Researcher: The target is a DUF559 domain-containing protein from Mesorhizobium.

Target sequence: MDEAALWDLINAGRERMNIAQRRLWDVFGIDPELWTHRSPAGDDRRVWVVALIGRSVISYNEFEYGFDRSHFVRYGEIAELGWGHDDLEVAVQHVLNEVERGDRTAPIVSEPRTGAHPVRRR

Starting minibinder: SKNEEIFEEVMEELRKRLIEILKEMGGTEEQVEKLVERFVGRGNYARELAAKMNDPEKFRSWMLKFAEKMIERAKLYLEYEMARAAQ

Co-folded model of the target and the binder:
């Protein structure tokens, strides 16, 4: 899919977001980038990535026609694709739910203070 | 093929487990049916991999891993729907 068609999906999804979803999106959303996914069959695929959250991304799954959350091995490479077929605001809500369930208000035993930063949007 | 048999086996187990889990969480019959259809009625990428992958054990491992991911995503989606309905 071309970038213009992807932006249509992103813009429509952003319009459907509530305030909490929009704030999360504004922190972690990026200008779309093409990353490589190495399939379990051993071939490479190009995948649109639209957000970076820690060691994971929100990507557009062209096989399932929706957004998916994937972990990455290194910048520009996605480890796994799944059955992701969510509208964008739903994918963002799943991230928000994980943050809330992770009890990020708990004391520091959950994460290091330094060196454990999400990748910044550029 | 062996991979196709694995695909059907894992998807059937996913359907059964998903129905059980979502009902236990308090999902209505309508909510459960919608989520099962959403998360079990797909798999275009998995079908492609079934046709391409040469190692059935590697394919099974991948299928089981992503079936667990689908369960976790469906649970979160139900939690989201229930939270919205409570407002």
């Amino acid at each position: 899919m071309d970038e213009a068609a992807l932006w249509d999906l992103i813009n429509a999804g952003r319009e459907r977001m509530n305030i909490a979803q929009r704030r999360l999106w504004d922190v972690f959303g990026i200008d779309p980038e093409l990353w490589t996914h190495r399939s379990p069959a051993g071939d490479d695929r190009r995948v649109w990535v639209v957000a970076l959250i820690g060691r994971s991304v929100i990507s557009y799954n062209e096989f399932e026609y929706g957004f998916d959350r994937s972990h990455f091995v290194r910048y520009g490479e996605i480890a796994e694709l799944g059955w992701g077929h969510d509208d964008l605001e739903v994918a963002v809500q799943h991230v928000l739910n994980e943050v809330e369930r992770g009890d990020r208000t708990a004391p520091i035993v959950s994460e290091p203070r330094t060196g454990a930063h999400p990748v910044r949007r550029r | 093929s062996k991979n196709e048999e694995i695909f059907e086996e894992v998807m059937e187990e996913l359907r059964k487990r998903l129905i059980e889990i979502l009902k236990e969480m308090g999902g209505t019959e309508e909510q459960v049916e919608k989520l099962v259809e959403r998360f079990v009625g797909r798999g275009n990428y998995a079908r492609e991999l079934a046709a391409k992958m040469n190692d059935p054990e590697k394919f099974r491992s991948w299928m089981l891993k992503f079936a667990e991911k689908m369960i976790e995503r469906a649970k979160l989606y139900l939690e989201y729907e229930m939270a919205r309905a409570a407002q």

All structures and outcomes here are computed predictions of the interface, not measurements.

The first trial is p.Tyr80Asp, in the binder's fourth helix. What is the predicted consequence for binding?

Modeller: Improvement. Tyr80 rests against the target's Gln93, whereas Asp80 forms a salt bridge with the target's Arg101. A carboxylate probably suits this positively charged spot better than a ring does. The variant becomes the baseline.

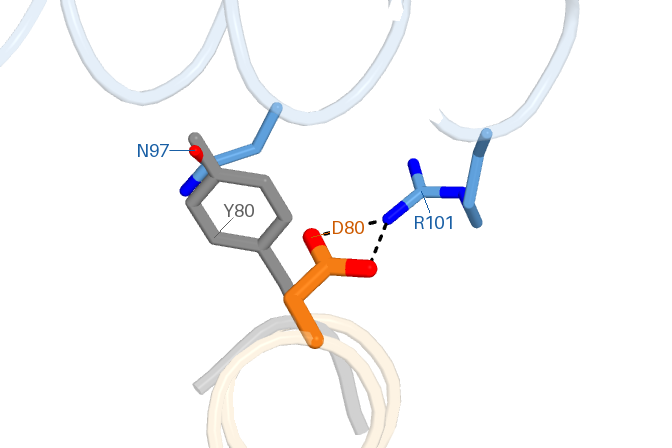
The binder's p.Tyr80Asp edit by target Asn97 and Arg101, with the old side chain gray, the new one orange and target residues blue. Throughout, dashed lines are the polar contacts of just the one model drawn; the text follows the consensus of the predictions, so the two can differ.

Researcher: Is p.Asn44Ile, in the third helix, expected to enhance or reduce affinity?

Modeller: Expected to reduce it. Asn44 hydrogen-bonds to the backbone of the target's Phe63. Isoleucine still touches Phe63 and keeps the main-chain bond to the target's Glu64, but its side chain cannot hydrogen-bond, which is the likely cost. Asn44 stays.

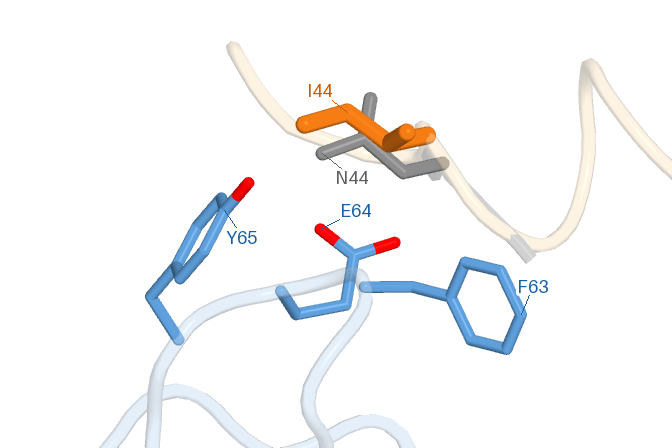
The p.Asn44Ile edit beside target Phe63, Glu64 and Tyr65.

Researcher: Where does p.Arg73Met, in the fourth helix, stand against the baseline in predicted binding?

Modeller: Far behind. Arg73 makes a salt bridge with the target's Asp68, and with methionine the binder has no reliable placement on the target. Methionine is long but uncharged, so the missing charge pair is a plausible cause.

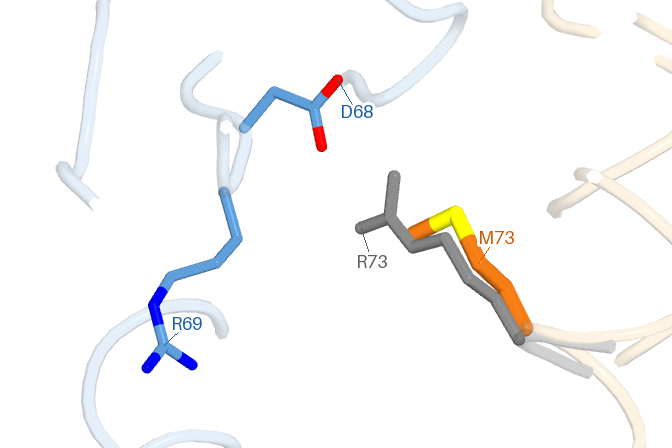
The p.Arg73Met variant laid onto the earlier pose, near target Asp68 and Arg69.

Researcher: Does p.Gly41Thr, at the end of the second helix, make for a weaker binder?

Modeller: Yes, weaker in the prediction. Neither residue makes a lasting contact with the target, but the binder shifts: its Trp62 meets the target's Trp83, and its Phe66 leaves the target's Gly82. Direct contacts don't explain the result. Perhaps a branched side chain fits poorly where the helix turns into a loop.

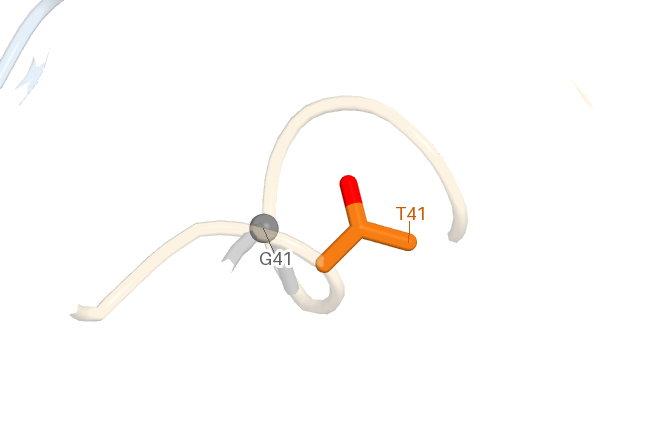
The p.Gly41Thr edit, with no target residue close enough to be drawn.

Researcher: Would p.Arg73Ile tighten or loosen the modelled grip?

Modeller: Loosen it greatly. As with methionine, the salt bridge to the target's Asp68 is impossible and no convincing bound arrangement emerges. Hydrophobic residues of different shapes fare alike, which suggests that this position needs its positive charge. Arg73 stays.

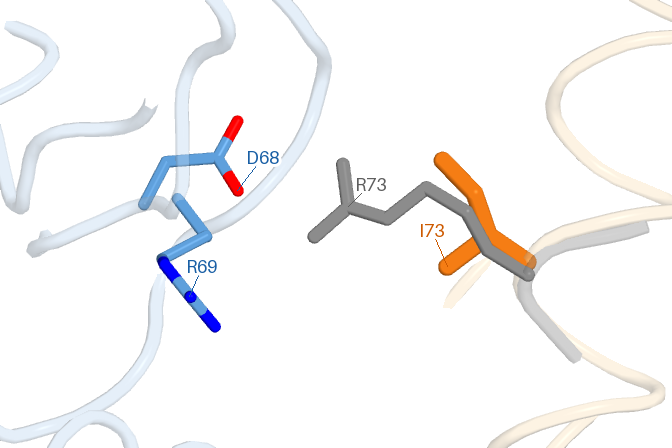
The p.Arg73Ile variant laid onto the earlier pose, near target Asp68 and Arg69.

Researcher: What is the forecast for binding with p.Tyr45His, in the third helix?

Modeller: Decline. The binder's Tyr45 hydrogen-bonds to the target's His37 and lies against its Arg45, Phe63 and Leu81. Histidine hydrogen-bonds to that arginine instead, keeps the Phe63 and Leu81 contacts, and touches the target's Glu64 while retaining the main-chain bond to it. The smaller, more polar ring may fill this partly hydrophobic site less well, so tyrosine remains.

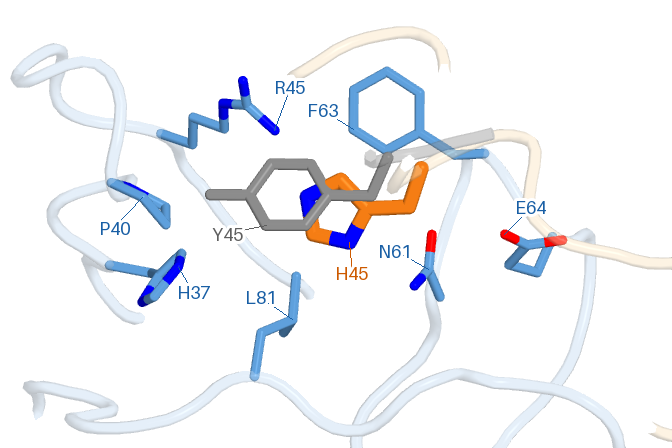
The p.Tyr45His edit among target His37, Arg45, Phe63, Glu64 and Leu81.

Researcher: Should we expect p.Lys58Val, in the fourth helix, to raise or lower affinity?

Modeller: Neither, by the prediction. Lys58 only grazes the target's Pro40, and valine has no consistent contact. There seems to be little to gain or lose at this edge of the interface, and the baseline keeps its lysine.

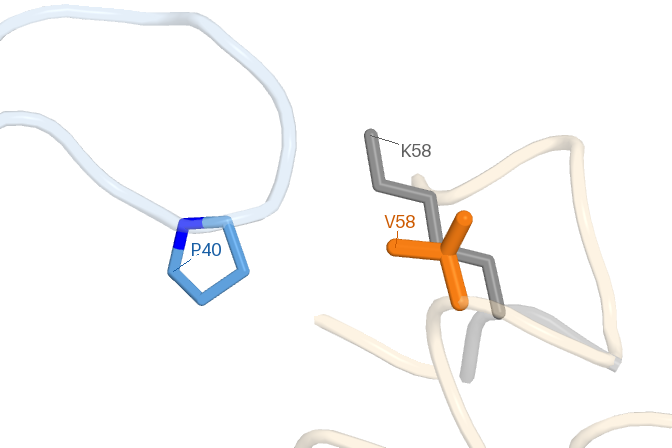
The p.Lys58Val edit near target Pro40.

Researcher: How does p.Met53Phe, in the loop after the third helix, compare with the baseline?

Modeller: Far ahead in predicted binding. Both residues sit against the target's Pro40 and Ala41, but a flat, rigid ring may cover that small nonpolar patch better than flexible methionine does. Aromatic rings often stack well on proline.

Other contacts move too. The binder's Arg42 gains a salt bridge with the target's Glu64, its Tyr45 leans on that glutamate, and its Leu76 meets the target's Arg101. Meanwhile Tyr45 loses its bond to the target's His37, and the binder's Asn44 and Phe66 ease away from the target's Phe63 ring and Gly82, respectively. The baseline now carries Phe53 along with Asp80.

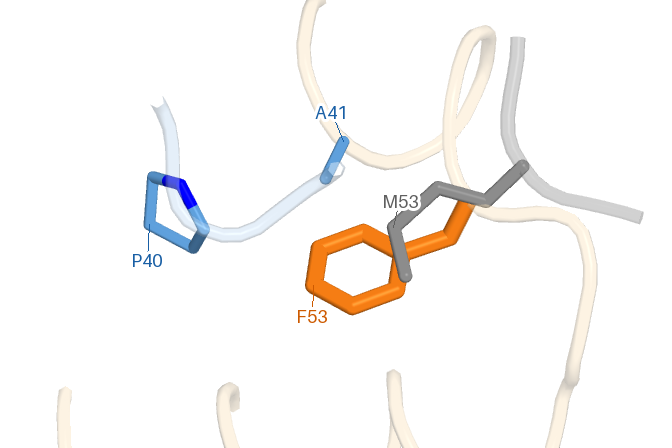
The p.Met53Phe edit against target Pro40 and Ala41.

Researcher: Is the binder any weaker with p.Arg42Met, in the loop between the second and third helices?

Modeller: Yes, it is predicted to be weaker. Arg42 holds the target's Glu64 through a salt bridge and a hydrogen bond to its backbone, while resting on the target's His85. Methionine lies along the target's Trp83, Gly84 and His85 but gives up those polar links. The new packing apparently cannot replace them, even with an added hydrogen bond from the binder's Tyr77 to the target's Asp86.

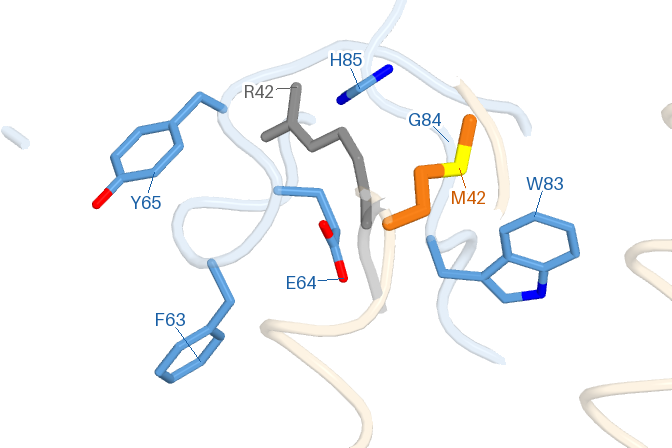
The p.Arg42Met edit near target Glu64, Trp83, Gly84 and His85.

Researcher: And p.Lys69Tyr, in the fourth helix: a tighter or looser grip?

Modeller: Much looser, as modelled. The binder's Lys69 pairs with the target's Glu80. Tyrosine trades that salt bridge for a hydrogen bond to the target's Asp68 and contact with its Trp83. Despite new backbone hydrogen bonds elsewhere, the binder's Arg42 loses its salt bridge and its Arg73 slips off Trp83. The lost charge and the ring's bulk may both contribute. Lys69 stays.

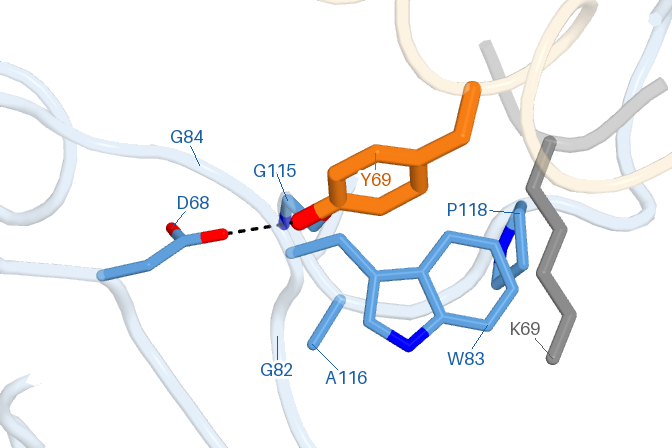
The p.Lys69Tyr edit near target Asp68, Gly82, Trp83 and Gly84.

Researcher: Briefly, what is predicted for binding with p.Tyr77Glu, further along that helix?

Modeller: A steep decline. Tyr77 both lies against the target's His94 and hydrogen-bonds to it. Glutamate keeps the touch but loses the bond, and brings a negative charge near the target's Asp86. The binder's Arg38 picks up hydrogen bonds to the target's His85 and His94, but these seem not to make up for the tyrosine.

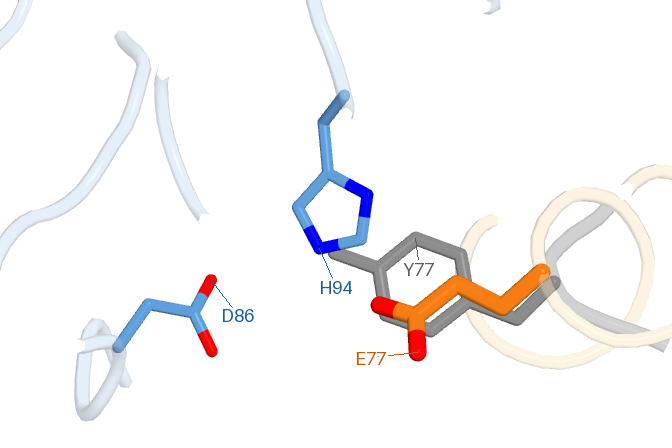
The p.Tyr77Glu edit beside target Asp86 and His94.

Researcher: Is p.Asn44Asp likely to enhance affinity or reduce it?

Modeller: Expected to reduce it sharply. The main-chain bond to the target's Glu64 survives, but the hydrogen bond to the backbone of its Phe63 goes. Aspartate has nearly the shape of asparagine, yet lacks the amide NH2 that can donate to a backbone carbonyl. Its negative charge may also be unwelcome beside Glu64.

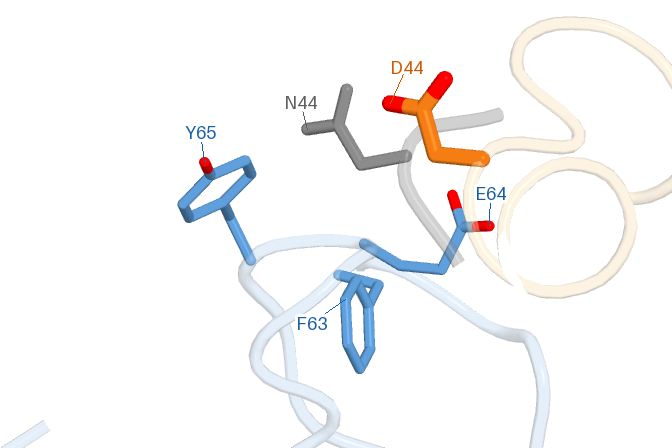
The p.Asn44Asp edit beside target Phe63, Glu64 and Tyr65.

Researcher: Where does p.Asn44Arg fall relative to the baseline?

Modeller: Far behind it in computed binding. Arginine lies against the target's Phe63 and Tyr65 and keeps the main-chain bond, but it too misses the Phe63 backbone. The binder's Tyr45 regains its bond to the target's His37, while its Arg42 loses its hold on the target's Glu64. With isoleucine, aspartate and arginine all losing the same hydrogen bond, I infer that the site needs a short, neutral donor. Asn44 is kept.

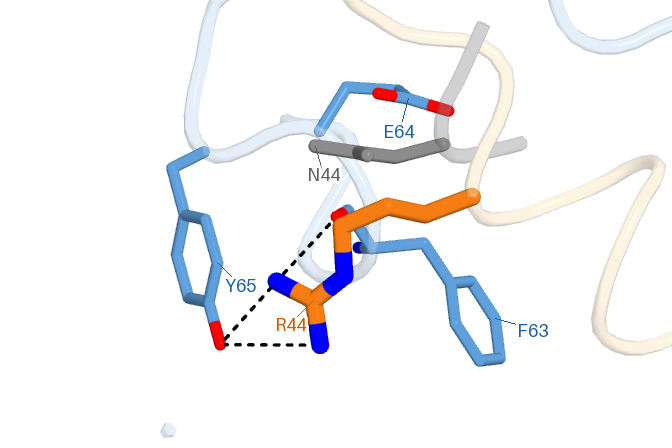
The p.Asn44Arg edit beside target Phe63, Glu64 and Tyr65.

Researcher: Does p.Tyr77Phe weaken the binder?

Modeller: Yes, it is predicted to be much weaker. Phenylalanine still rests on the target's His94, but without the hydroxyl it cannot hydrogen-bond, and no other contact changes. Glutamate loses that bond as well, so a hydroxyl held at the right distance appears to be what matters. Tyr77 stays.

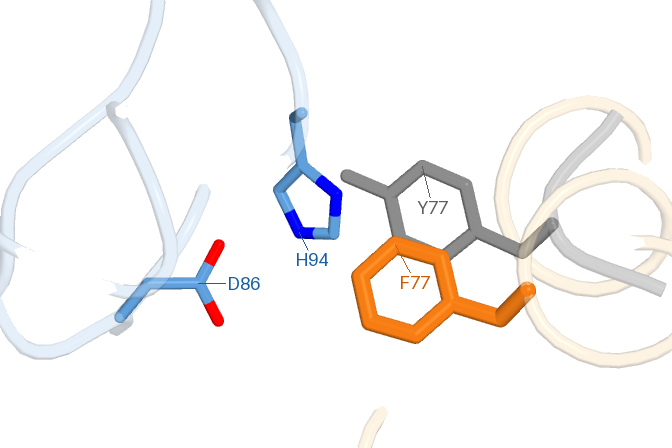
The p.Tyr77Phe edit beside target Asp86 and His94.

Researcher: Would p.Phe53Asn firm up the grip or relax it?

Modeller: Relax it a great deal, according to the prediction. Phe53 covers the target's Pro40 and Ala41, and with asparagine the complex has no trustworthy arrangement. A small polar amide presumably offers this patch too little nonpolar surface. That fits the order here: phenylalanine, then methionine, then asparagine.

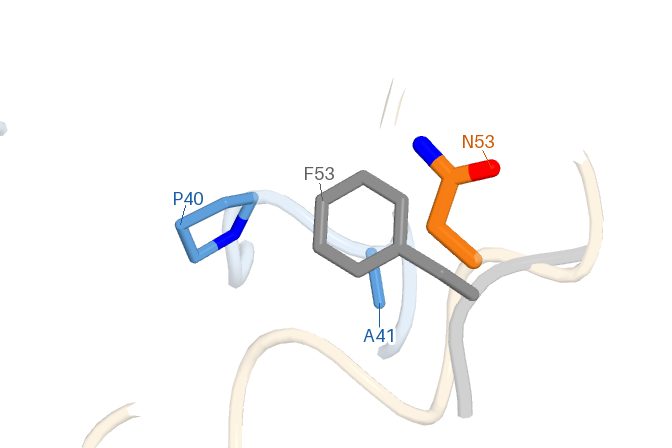
The p.Phe53Asn variant laid onto the earlier pose, by target Pro40 and Ala41.

Researcher: In short, what is the computed effect of p.Arg42Tyr on binding?

Modeller: A large decline. Arginine's links to the target's Glu64 and His85 give way to a binder that cannot be placed with any certainty. Like methionine, tyrosine has no charge to offer Glu64, and its stiff ring may be harder to accommodate, which could explain the bigger drop. Arg42 stays.

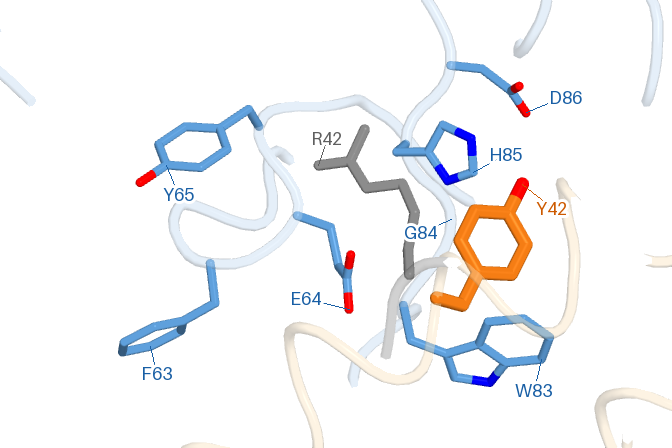
The p.Arg42Tyr variant laid onto the earlier pose, near target Glu64, Trp83 and His85.

Researcher: Is p.Met11Phe, in the first helix, expected to help or harm affinity?

Modeller: Expected to harm it badly. Met11 touches the target's Trp83 in the starting design but has no stable target contact in the baseline, and neither does phenylalanine. Elsewhere some contacts appear, while the binder's Arg42 loses its salt bridge and its Leu76 leaves the target's Arg101. The contacts give no clear cause, though the ring might disturb the packing between the binder's helices. The edit is not kept.

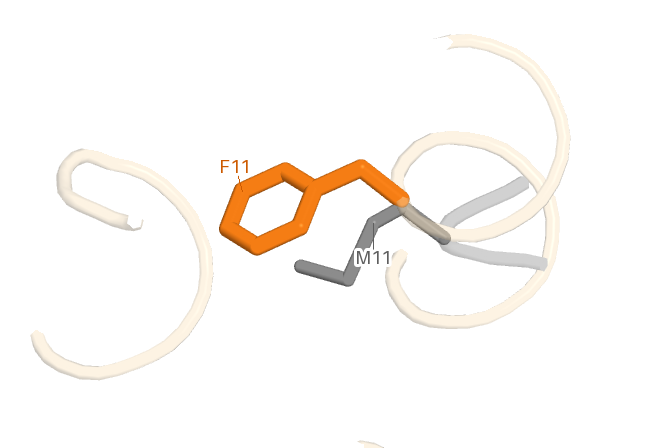
The p.Met11Phe edit, with no target residue close enough to be drawn.

Researcher: Which design comes out best overall?

Modeller: The one carrying p.Tyr80Asp and p.Met53Phe. It is predicted to bind far better than the starting design, with a confidently modelled interface.

Final sequence: SKNEEIFEEVMEELRKRLIEILKEMGGTEEQVEKLVERFVGRGNYARELAAKFNDPEKFRSWMLKFAEKMIERAKLYLEDEMARAAQ

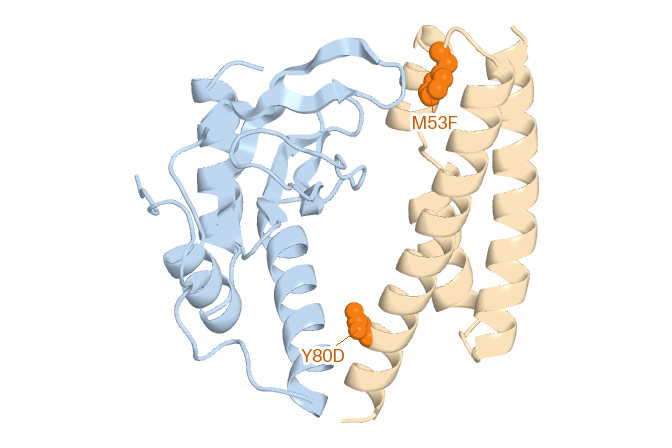
The whole final complex, with the target pale blue, the binder pale orange and the side chains that differ from the start as orange spheres.

Researcher: What does this target want from a binder?

Modeller: The predictions favor nonpolar cover combined with well-placed charges. On the binder, that means an aromatic ring at position 53 over the target's Pro40 and Ala41, and tyrosine at 45 against the target's Phe63 and Leu81. The binder's Phe39, Phe66 and Met70 also gather around the target's Trp83, though no trial tests them.

The favored charges are the binder's Arg42, Lys69 and Arg73, facing the target's Glu64, Glu80 and Asp68 respectively, and the binder's Asp80, facing the target's Arg101. Precise hydrogen bonds appear to matter as well, from binder Asn44 to the target's Phe63 backbone and from binder Tyr77 to the target's His94.

The predictions argue against trading the binder's positive charges for hydrophobic or aromatic side chains, or putting a small polar residue at 53. They also disfavor near look-alikes that drop a hydrogen-bond donor, such as aspartate at 44 or phenylalanine at 77, and added bulk at binder positions 11 and 41, even without a steady contact to the target.